Interviewer: The target is a short-chain dehydrogenase from Streptomyces sp. CB02923.

Target sequence: MIEQNEEAHIVNTASLAGLLTGGSLYGATKTAVVSLSETVHLELVEGGRKPRISVLCPGLVDTKIYLSQRNRPARLSDAGTIPPGWSADEARHSFQKFGTRPRTIGNEVVRAIHEERFYVLTHPEYKEHIKHRMDCILTNENPTRLPPPGT

Starting binder sequence: HSDADRRLARYFRQIAVAQILSEIAENDDDGYDDPDEFQSQLRSIVESASSREEKRLLVQIIKVFAEAAEDDGLHVDEVFTEEFLEELEELAR

Modelled complex:
């Protein structure tokens, strides 16, 4: 909750797994967070109220950097579930190339609040994967996975 | 207040449940540092629901997740003990 305003802004934490395919049960719960947050946003707009809500969708992150701020041991699994069809080496390589530090995530959240943006995507390298999912839907193609970004 | 406010509150409770369930799914490999805290969070959300119908919905969501998690091979029994699930059922009666 961002205090110091007359109204608080809510940021719900989801994941890129909630915007991509095939995250198993974990991905399903993150999809629910995204979808319900979208519903809240729409209800506020349609009711004539300012939609002070955003959904944060982090991806694979250097968990050692994240956990130094959370004070717990780091592991690759803490950065999220490796999607089926990706090797651990490919995921690690992509993560090392594109990982986001926790301070950068906080700055992006603050910026999104000021810009009144609903979706907070901290890993822009995954935008093509989100687009690929939508393209499959729009072209009536069966779902497929792209490899990790930068591989 | 309004019907819109009551609908928003229901959605926020569902979001809160989904967020807690995702944390449970994410952390099963290491065992849970504080399974009682997850139980406390879920109980609090169910208790805060304004109607028995909503309490029943939230409890059903939690139970369906627990069954699916076990079927997926997640080790969630430290959180979803028989005693805890029975407690949630009682809250929704």

Designer: All structures and binding effects here are predictions from computer-modelled interfaces, not measurements.

Interviewer: Ala18, in the binder's first helix, only grazes the target's Thr29, Ala32 and Val33. Can I order A18L without worrying about losing binding?

Designer: Yes, predicted binding holds steady. Leucine settles against the target's Thr29 and Ala32, and the pose shifts. Binder Gln19 gains a hydrogen bond to the target's Thr13 backbone and binder Ser22 reaches Thr29, but binder Gln14 and Phe65 lose contacts. These may cancel out. The starting design remains the reference.

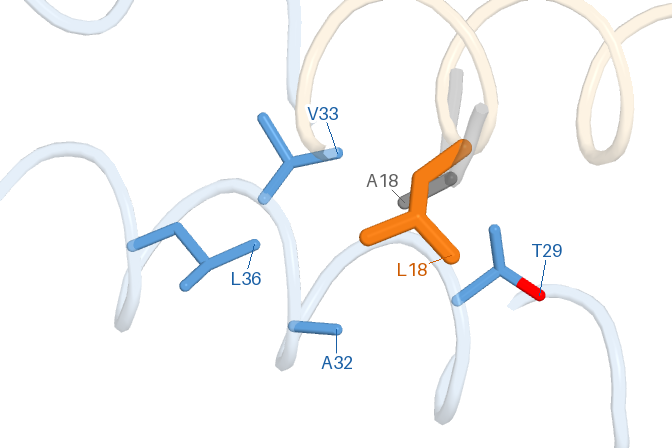
A18L beside target Thr29, Ala32, Val33 and Leu36, with the old side chain gray, the new one orange and the target's residues blue. Each close-up shows one of several predicted models, with close polar atoms joined by dashes; a bond that most other predictions lack is treated as absent in the text.

Interviewer: Ser22, on the same helix, touches and hydrogen-bonds to the target's Lys30. Does S22T strengthen or weaken the complex?

Designer: It weakens it greatly in the prediction. Threonine touches the target's Tyr26 and Lys30, but the hydrogen bond disappears, the pose shifts, and binder Phe65 leaves target Thr29. The extra methyl may keep the hydroxyl from sitting where it is needed. Serine stays.

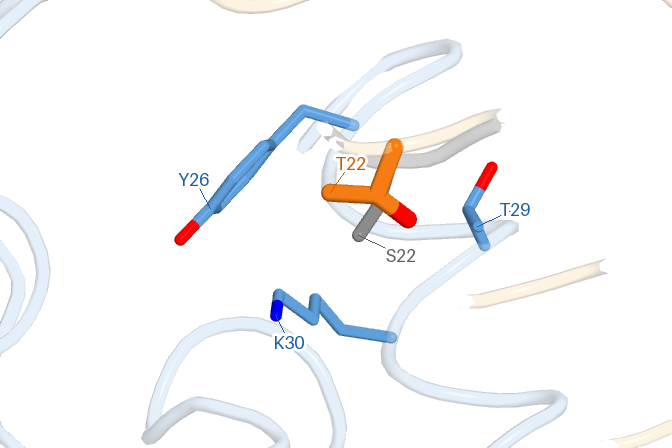
S22T with target Tyr26, Thr29 and Lys30.

Interviewer: Binder Gln19 lies against the target's Val33. Is the Q19S variant predicted to strengthen or weaken binding?

Designer: Neither; predicted binding stays about the same. The shorter serine hardly reaches Val33, which suggests that this contact contributes little. The reference keeps glutamine.

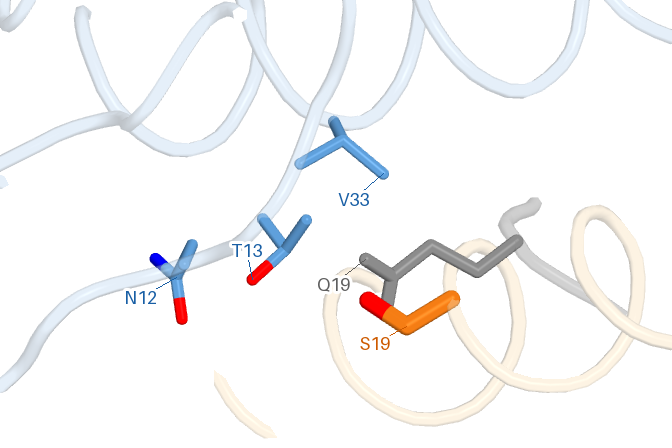
Q19S with target Asn12, Thr13 and Val33.

Interviewer: Asp72, in the binder's third helix, just brushes the target's Leu25. Can I order D72M without losing binding?

Designer: Yes, binding is expected to hold. Methionine lies against the target's Ser24 and Leu25. A nonpolar chain suits a leucine neighbor, but the added contact brings no clear benefit, so the change is not kept.

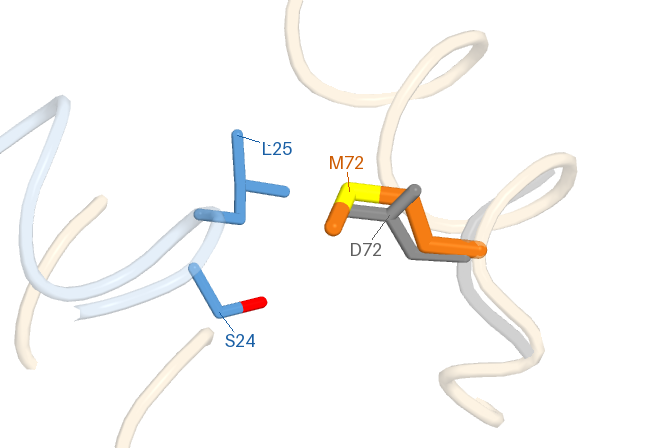
D72M near target Ser24 and Leu25, with the old binder laid onto the new pose.

Interviewer: Back to binder Ala18 and its faint contact with target Thr29, Ala32 and Val33. Does A18F strengthen or weaken the complex?

Designer: It strengthens it, by the prediction, and becomes the reference. The ring covers the target's Thr29 and Ala32 and extends to Leu36, which binder Gln14 no longer touches. Binder Gln19 hydrogen-bonds to the target's Thr13 backbone, but it also does so with A18L. The likelier explanation is that a broad ring fills this largely nonpolar patch better than leucine.

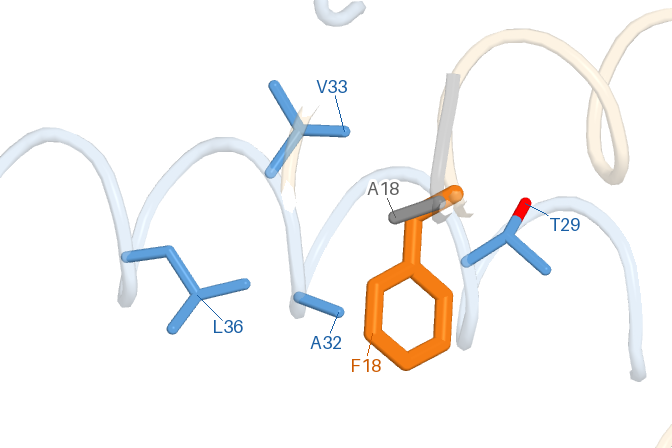
A18F with target Thr29, Ala32, Val33 and Leu36.

Interviewer: Binder Ile15 meets target Asn12 and Leu36, Phe65 in the third helix meets target Leu25 and Thr29, and Asp72 skims Leu25. Which way is I15V/F65H/D72G predicted to move binding?

Designer: Toward much weaker binding, so all three are dropped. Valine keeps the same partners, histidine retains only Leu25, and glycine has no lasting contact. Binder Ala25 also leaves target Tyr26. Reduced nonpolar surface and a helix loosened by glycine are plausible causes, but no single change can be blamed.

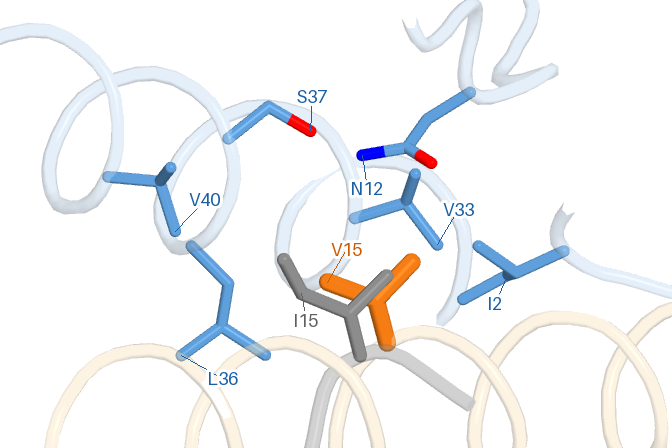
I15V with target Ile2, Asn12, Val33, Leu36, Ser37 and Val40.

Interviewer: In the first helix, Leu8 touches target Val40 and Leu44, and Phe18 covers target Thr29, Ala32 and Leu36. With Asp72 still skimming target Leu25, can I safely order L8M/F18Y/D72S?

Designer: Yes, modelled binding is about the same. Methionine keeps leucine's partners and adds target Glu43, tyrosine covers the same patch, and serine makes no regular contact. Binder Tyr11 gains a hydrogen bond to Glu43. Preserving a nonpolar chain and a ring probably explains the tolerance. The reference is unchanged.

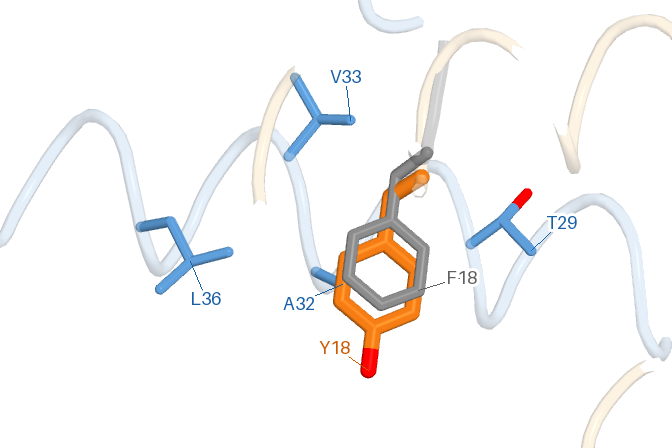
F18Y with target Thr29, Ala32, Val33 and Leu36.

Interviewer: The binder's Phe12 rests on target Ile10, Val40 and Ile53. Does F12L strengthen or weaken the complex?

Designer: Neither, as predicted. Leucine loses Ile53 but holds Ile10 and Val40, so this greasy site seems to accept a smaller hydrophobic side chain. Phenylalanine stays in the reference.

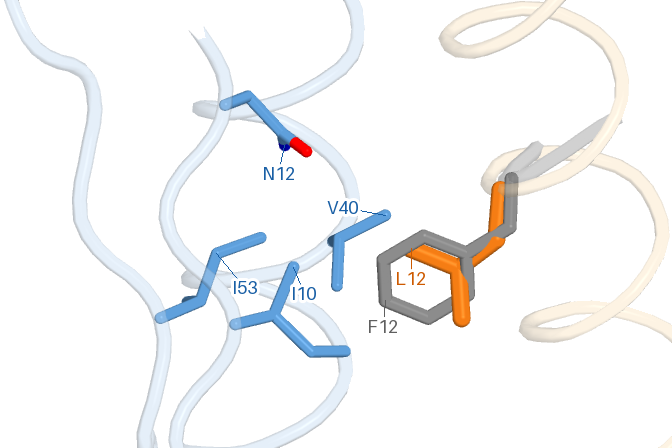
F12L with target Ile10, Asn12, Val40 and Ile53.

Interviewer: Binder Phe65 sits against target Leu25 and Thr29. Is F65L predicted to strengthen or weaken binding?

Designer: Predicted to weaken it, so it is set aside. Leucine loses Thr29 and only brushes Leu25. The pose shifts, and binder Ala25 comes off target Tyr26. Phenylalanine's reach probably helps seat this part of the binder, and the smaller histidine also misses Thr29.

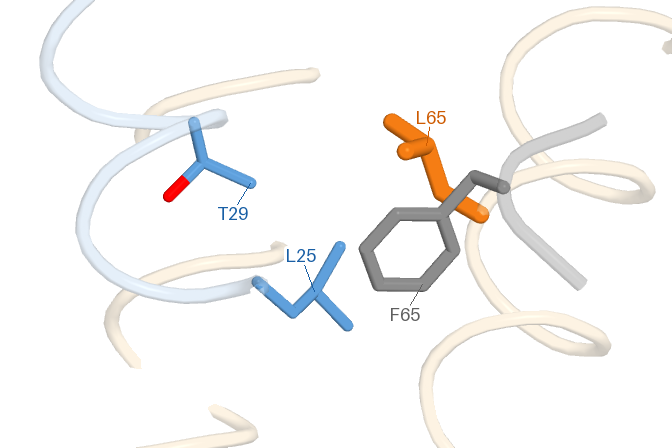
F65L with target Leu25 and Thr29.

Interviewer: Binder Ile15 contacts target Asn12 and Leu36. Can I order I15E without worrying about binding?

Designer: No, predicted binding drops sharply. Glutamate hydrogen-bonds to the target's Asn12 and Ser37, including the Ser37 backbone, and still touches Leu36. Binder Gln14 regains Leu36, while binder Ala25 loses target Tyr26. The new bonds probably cannot repay the cost of taking a charge out of water with no positive partner. Isoleucine stays.

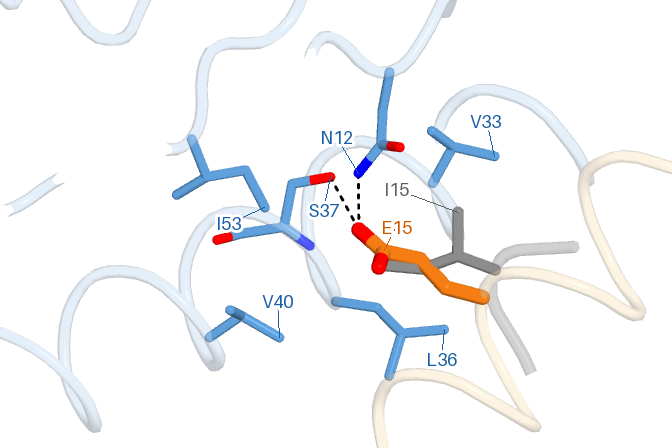
I15E with target Asn12, Val33, Leu36, Ser37, Val40 and Ile53.

Interviewer: Along the first helix, Leu8 meets target Val40 and Leu44, Phe12 meets target Ile10, Val40 and Ile53, and Leu21 grazes target Thr29. Does L8P/F12W/L21E strengthen or weaken the complex?

Designer: It is predicted to weaken it severely, and is discarded. The binder has no reliable placement, so there are no contacts to interpret. Proline could disrupt the helix, tryptophan could crowd its site, and glutamate could disturb the binder's own packing, but these are guesses.

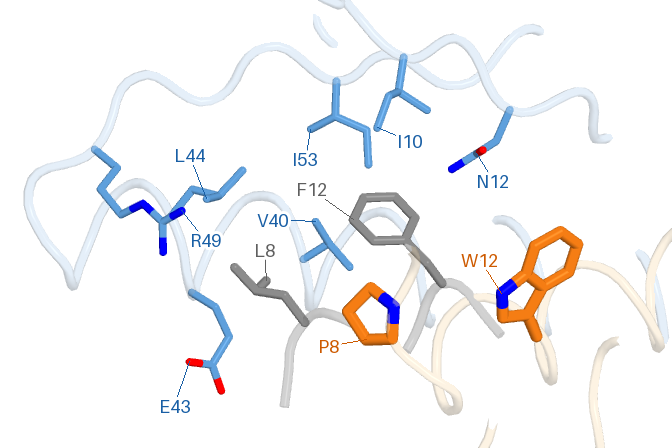
F12W and L8P laid onto the earlier design's pose, with target Ile10, Asn12, Val40, Glu43, Leu44, Arg49 and Ile53.

Interviewer: Ala4, early in the first helix, is lightly in touch with target Arg49. Binder Leu8 meets target Val40 and Leu44, and Asp33, in a binder loop, has no stable target contact. What is the prediction for A4R/L8I/D33I?

Designer: Stronger predicted binding, and this becomes the reference. Arg4 forms salt bridges with the target's Glu43 and Glu46, hydrogen-bonds to the Glu43 backbone and lies against Gly47, though it also nears the like-charged Arg49. Ile8 touches target Glu43 and Leu44, while Ile33 stays off the interface. Charge pairing with those glutamates is a plausible reason, but no design separates the three changes.

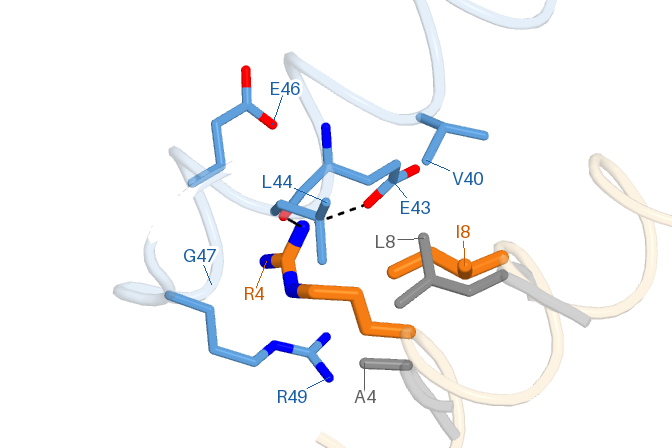
L8I and A4R with target Val40, Glu43, Leu44, Glu46, Gly47 and Arg49.

Interviewer: Leu74, in a binder loop, makes glancing contact with target Leu25. Can I order L74V without losing binding?

Designer: Yes, binding is predicted to stay level. Valine falls out of contact, binder Ala68 loses target Leu25, and binder Asp72 gains a hydrogen bond to that residue's backbone. This edge of the interface seems able to rearrange at little cost. The reference keeps leucine.

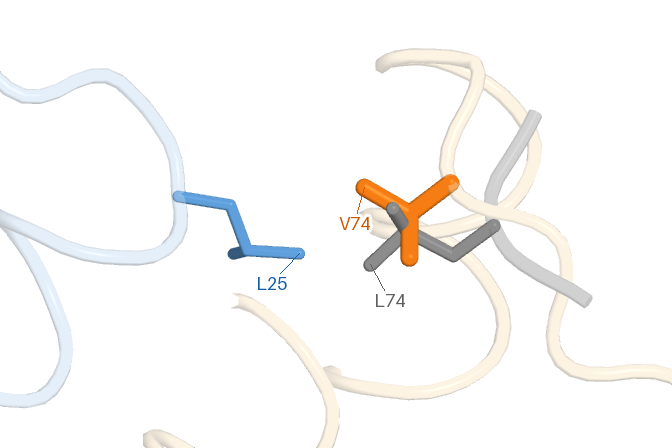
L74V with target Leu25.

Interviewer: Binder Ile8 touches target Glu43 and Leu44, and Phe12 touches target Ile10, Val40 and Ile53. Binder Ser22 now contacts target Tyr26 while hydrogen-bonding to Lys30. Does I8R/F12E/S22D strengthen or weaken the complex?

Designer: The modelled complex is far weaker, so the reference stands. Asp22 makes a salt bridge with target Lys30, but Glu12 retains only Val40, and Arg8 sits near the target's positive Arg49. Binder Arg4 loses its packing and backbone hydrogen bond with Glu43, and binder Tyr11 leaves Val40. Putting charges into nonpolar sites likely outweighs the new salt bridge, though the individual effects are unknown.

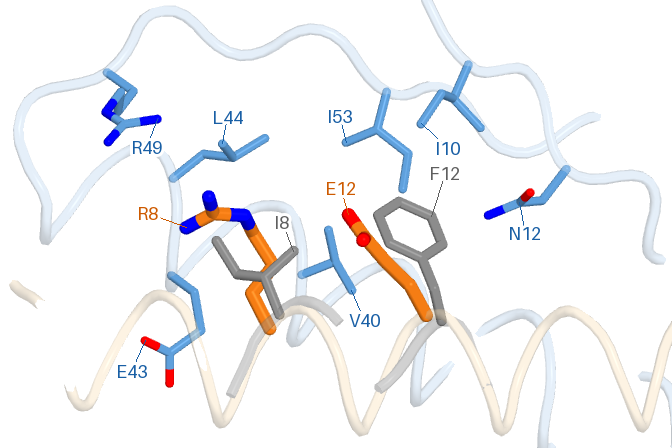
I8R and F12E with target Ile10, Asn12, Val40, Glu43, Leu44, Arg49 and Ile53.

Interviewer: Binder Gln19 bonds to the target's Thr13 backbone and touches Val33, Ser22 bonds to target Lys30 beside Tyr26, and Ala68 in the third helix meets target Leu25. Is Q19L/S22Y/A68L predicted to strengthen or weaken binding?

Designer: Predicted to weaken it greatly, and nothing carries forward. The new side chains touch Val33, Tyr26, Lys30 and Leu25 as before, but both hydrogen bonds vanish. Binder Tyr11, Ile15 and Ala25 also lose contacts, although Gln14 gains target Leu36. Added bulk may unseat the helix. That fits the S22T result without proving that position 22 is responsible.

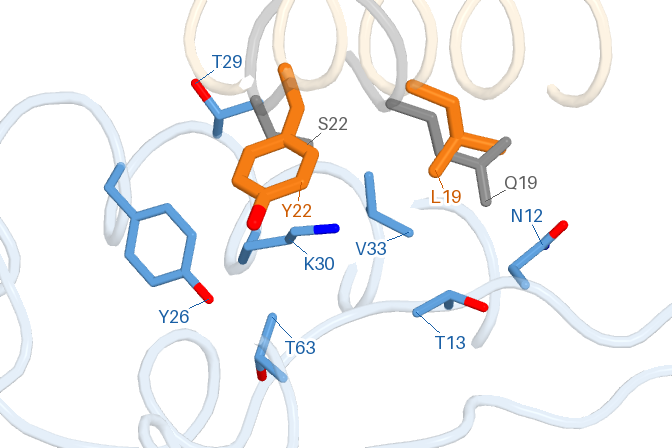
S22Y and Q19L with target Asn12, Thr13, Tyr26, Thr29, Lys30, Val33 and Thr63.

Interviewer: Glu26, in the binder's first helix, leans on the target's Tyr26. Can I order E26A without worrying?

Designer: Yes, binding is expected to hold steady. Alanine still touches the tyrosine, so the glutamate's charge and length appear dispensable. The reference stays as it is.

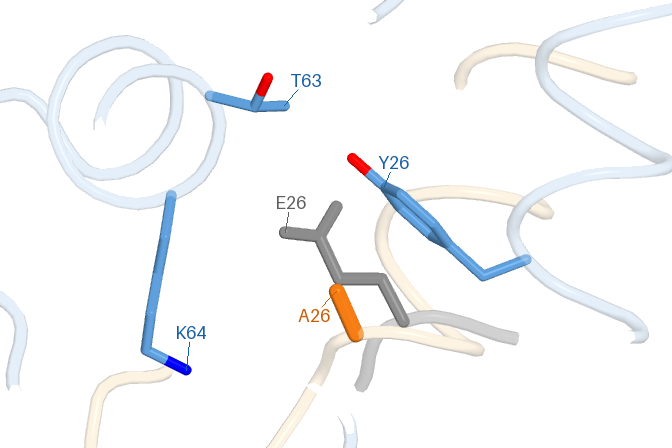
E26A with target Tyr26, Thr63 and Lys64.

Interviewer: Binder Ile8 meets target Glu43 and Leu44, Phe12 meets target Ile10, Val40 and Ile53, and Gln19 meets target Val33 and the Thr13 backbone. Does I8R/F12Y/Q19Y strengthen or weaken the complex?

Designer: It weakens it greatly in the prediction, and is not kept. Arg8 again approaches target Arg49, Tyr12 loses Ile53, and Tyr19 makes only faint contacts, without the hydrogen bond. Binder Tyr11 gains target Leu36, but binder Arg4 loses its packing against Glu43 and Glu46 and its backbone bond. Both designs containing I8R disturb Arg4, which suggests crowded positive charges, though both also alter Phe12.

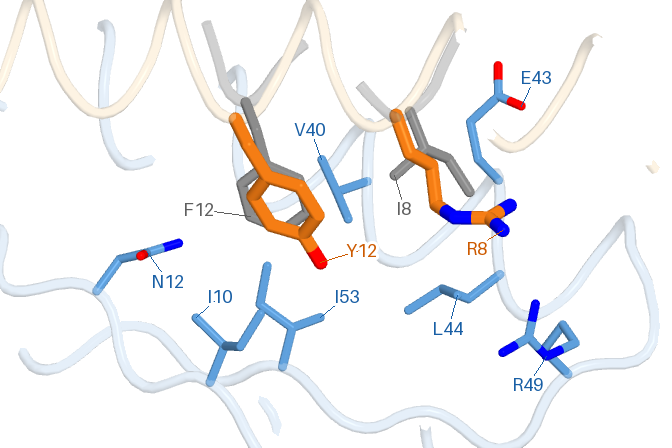
F12Y and I8R with target Ile10, Asn12, Val40, Glu43, Leu44, Arg49 and Ile53.

Interviewer: Which design comes out best overall?

Designer: The one carrying A4R/L8I/A18F/D33I. It is predicted to bind far better than the start, with a confidently modelled interface.

Final binder sequence: HSDRDRRIARYFRQIAVFQILSEIAENDDDGYIDPDEFQSQLRSIVESASSREEKRLLVQIIKVFAEAAEDDGLHVDEVFTEEFLEELEELAR

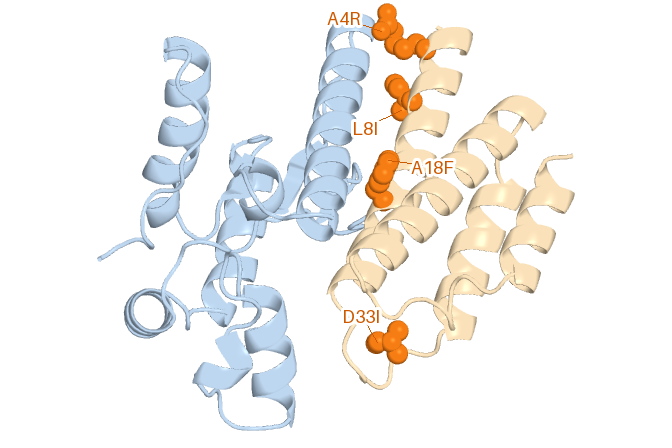
The whole final complex, with the target pale blue, the binder pale orange and side chains that differ from the start as orange spheres.

Interviewer: What does this target want from a binder?

Designer: The predictions favor a first helix with nonpolar side chains along its middle: leucine, isoleucine or methionine at 8, phenylalanine or leucine at 12, and isoleucine at 15. Position 18 favors an aromatic ring over target Thr29, Ala32 and Leu36, the only gain traced to a single change. Binder Tyr11 adds contact around target Val40 and Glu43.

At the helix's start, the best design pairs Arg4 with target Glu43 and Glu46, Arg7 with Glu43, and Asp5 with target Arg49. Farther along, the predictions favor a small serine at 22 bonding to target Lys30, and phenylalanine at 65 spanning target Leu25 and Thr29. Binder positions 26, 72 and 74 tolerate the changes tried, and 19 accepts serine.

They argue against a charge at 15, a larger side chain at 22 and a smaller one at 65. Less certainly, because the evidence comes from combined changes, they also disfavor charges at 8 and 12 and proline within the first helix.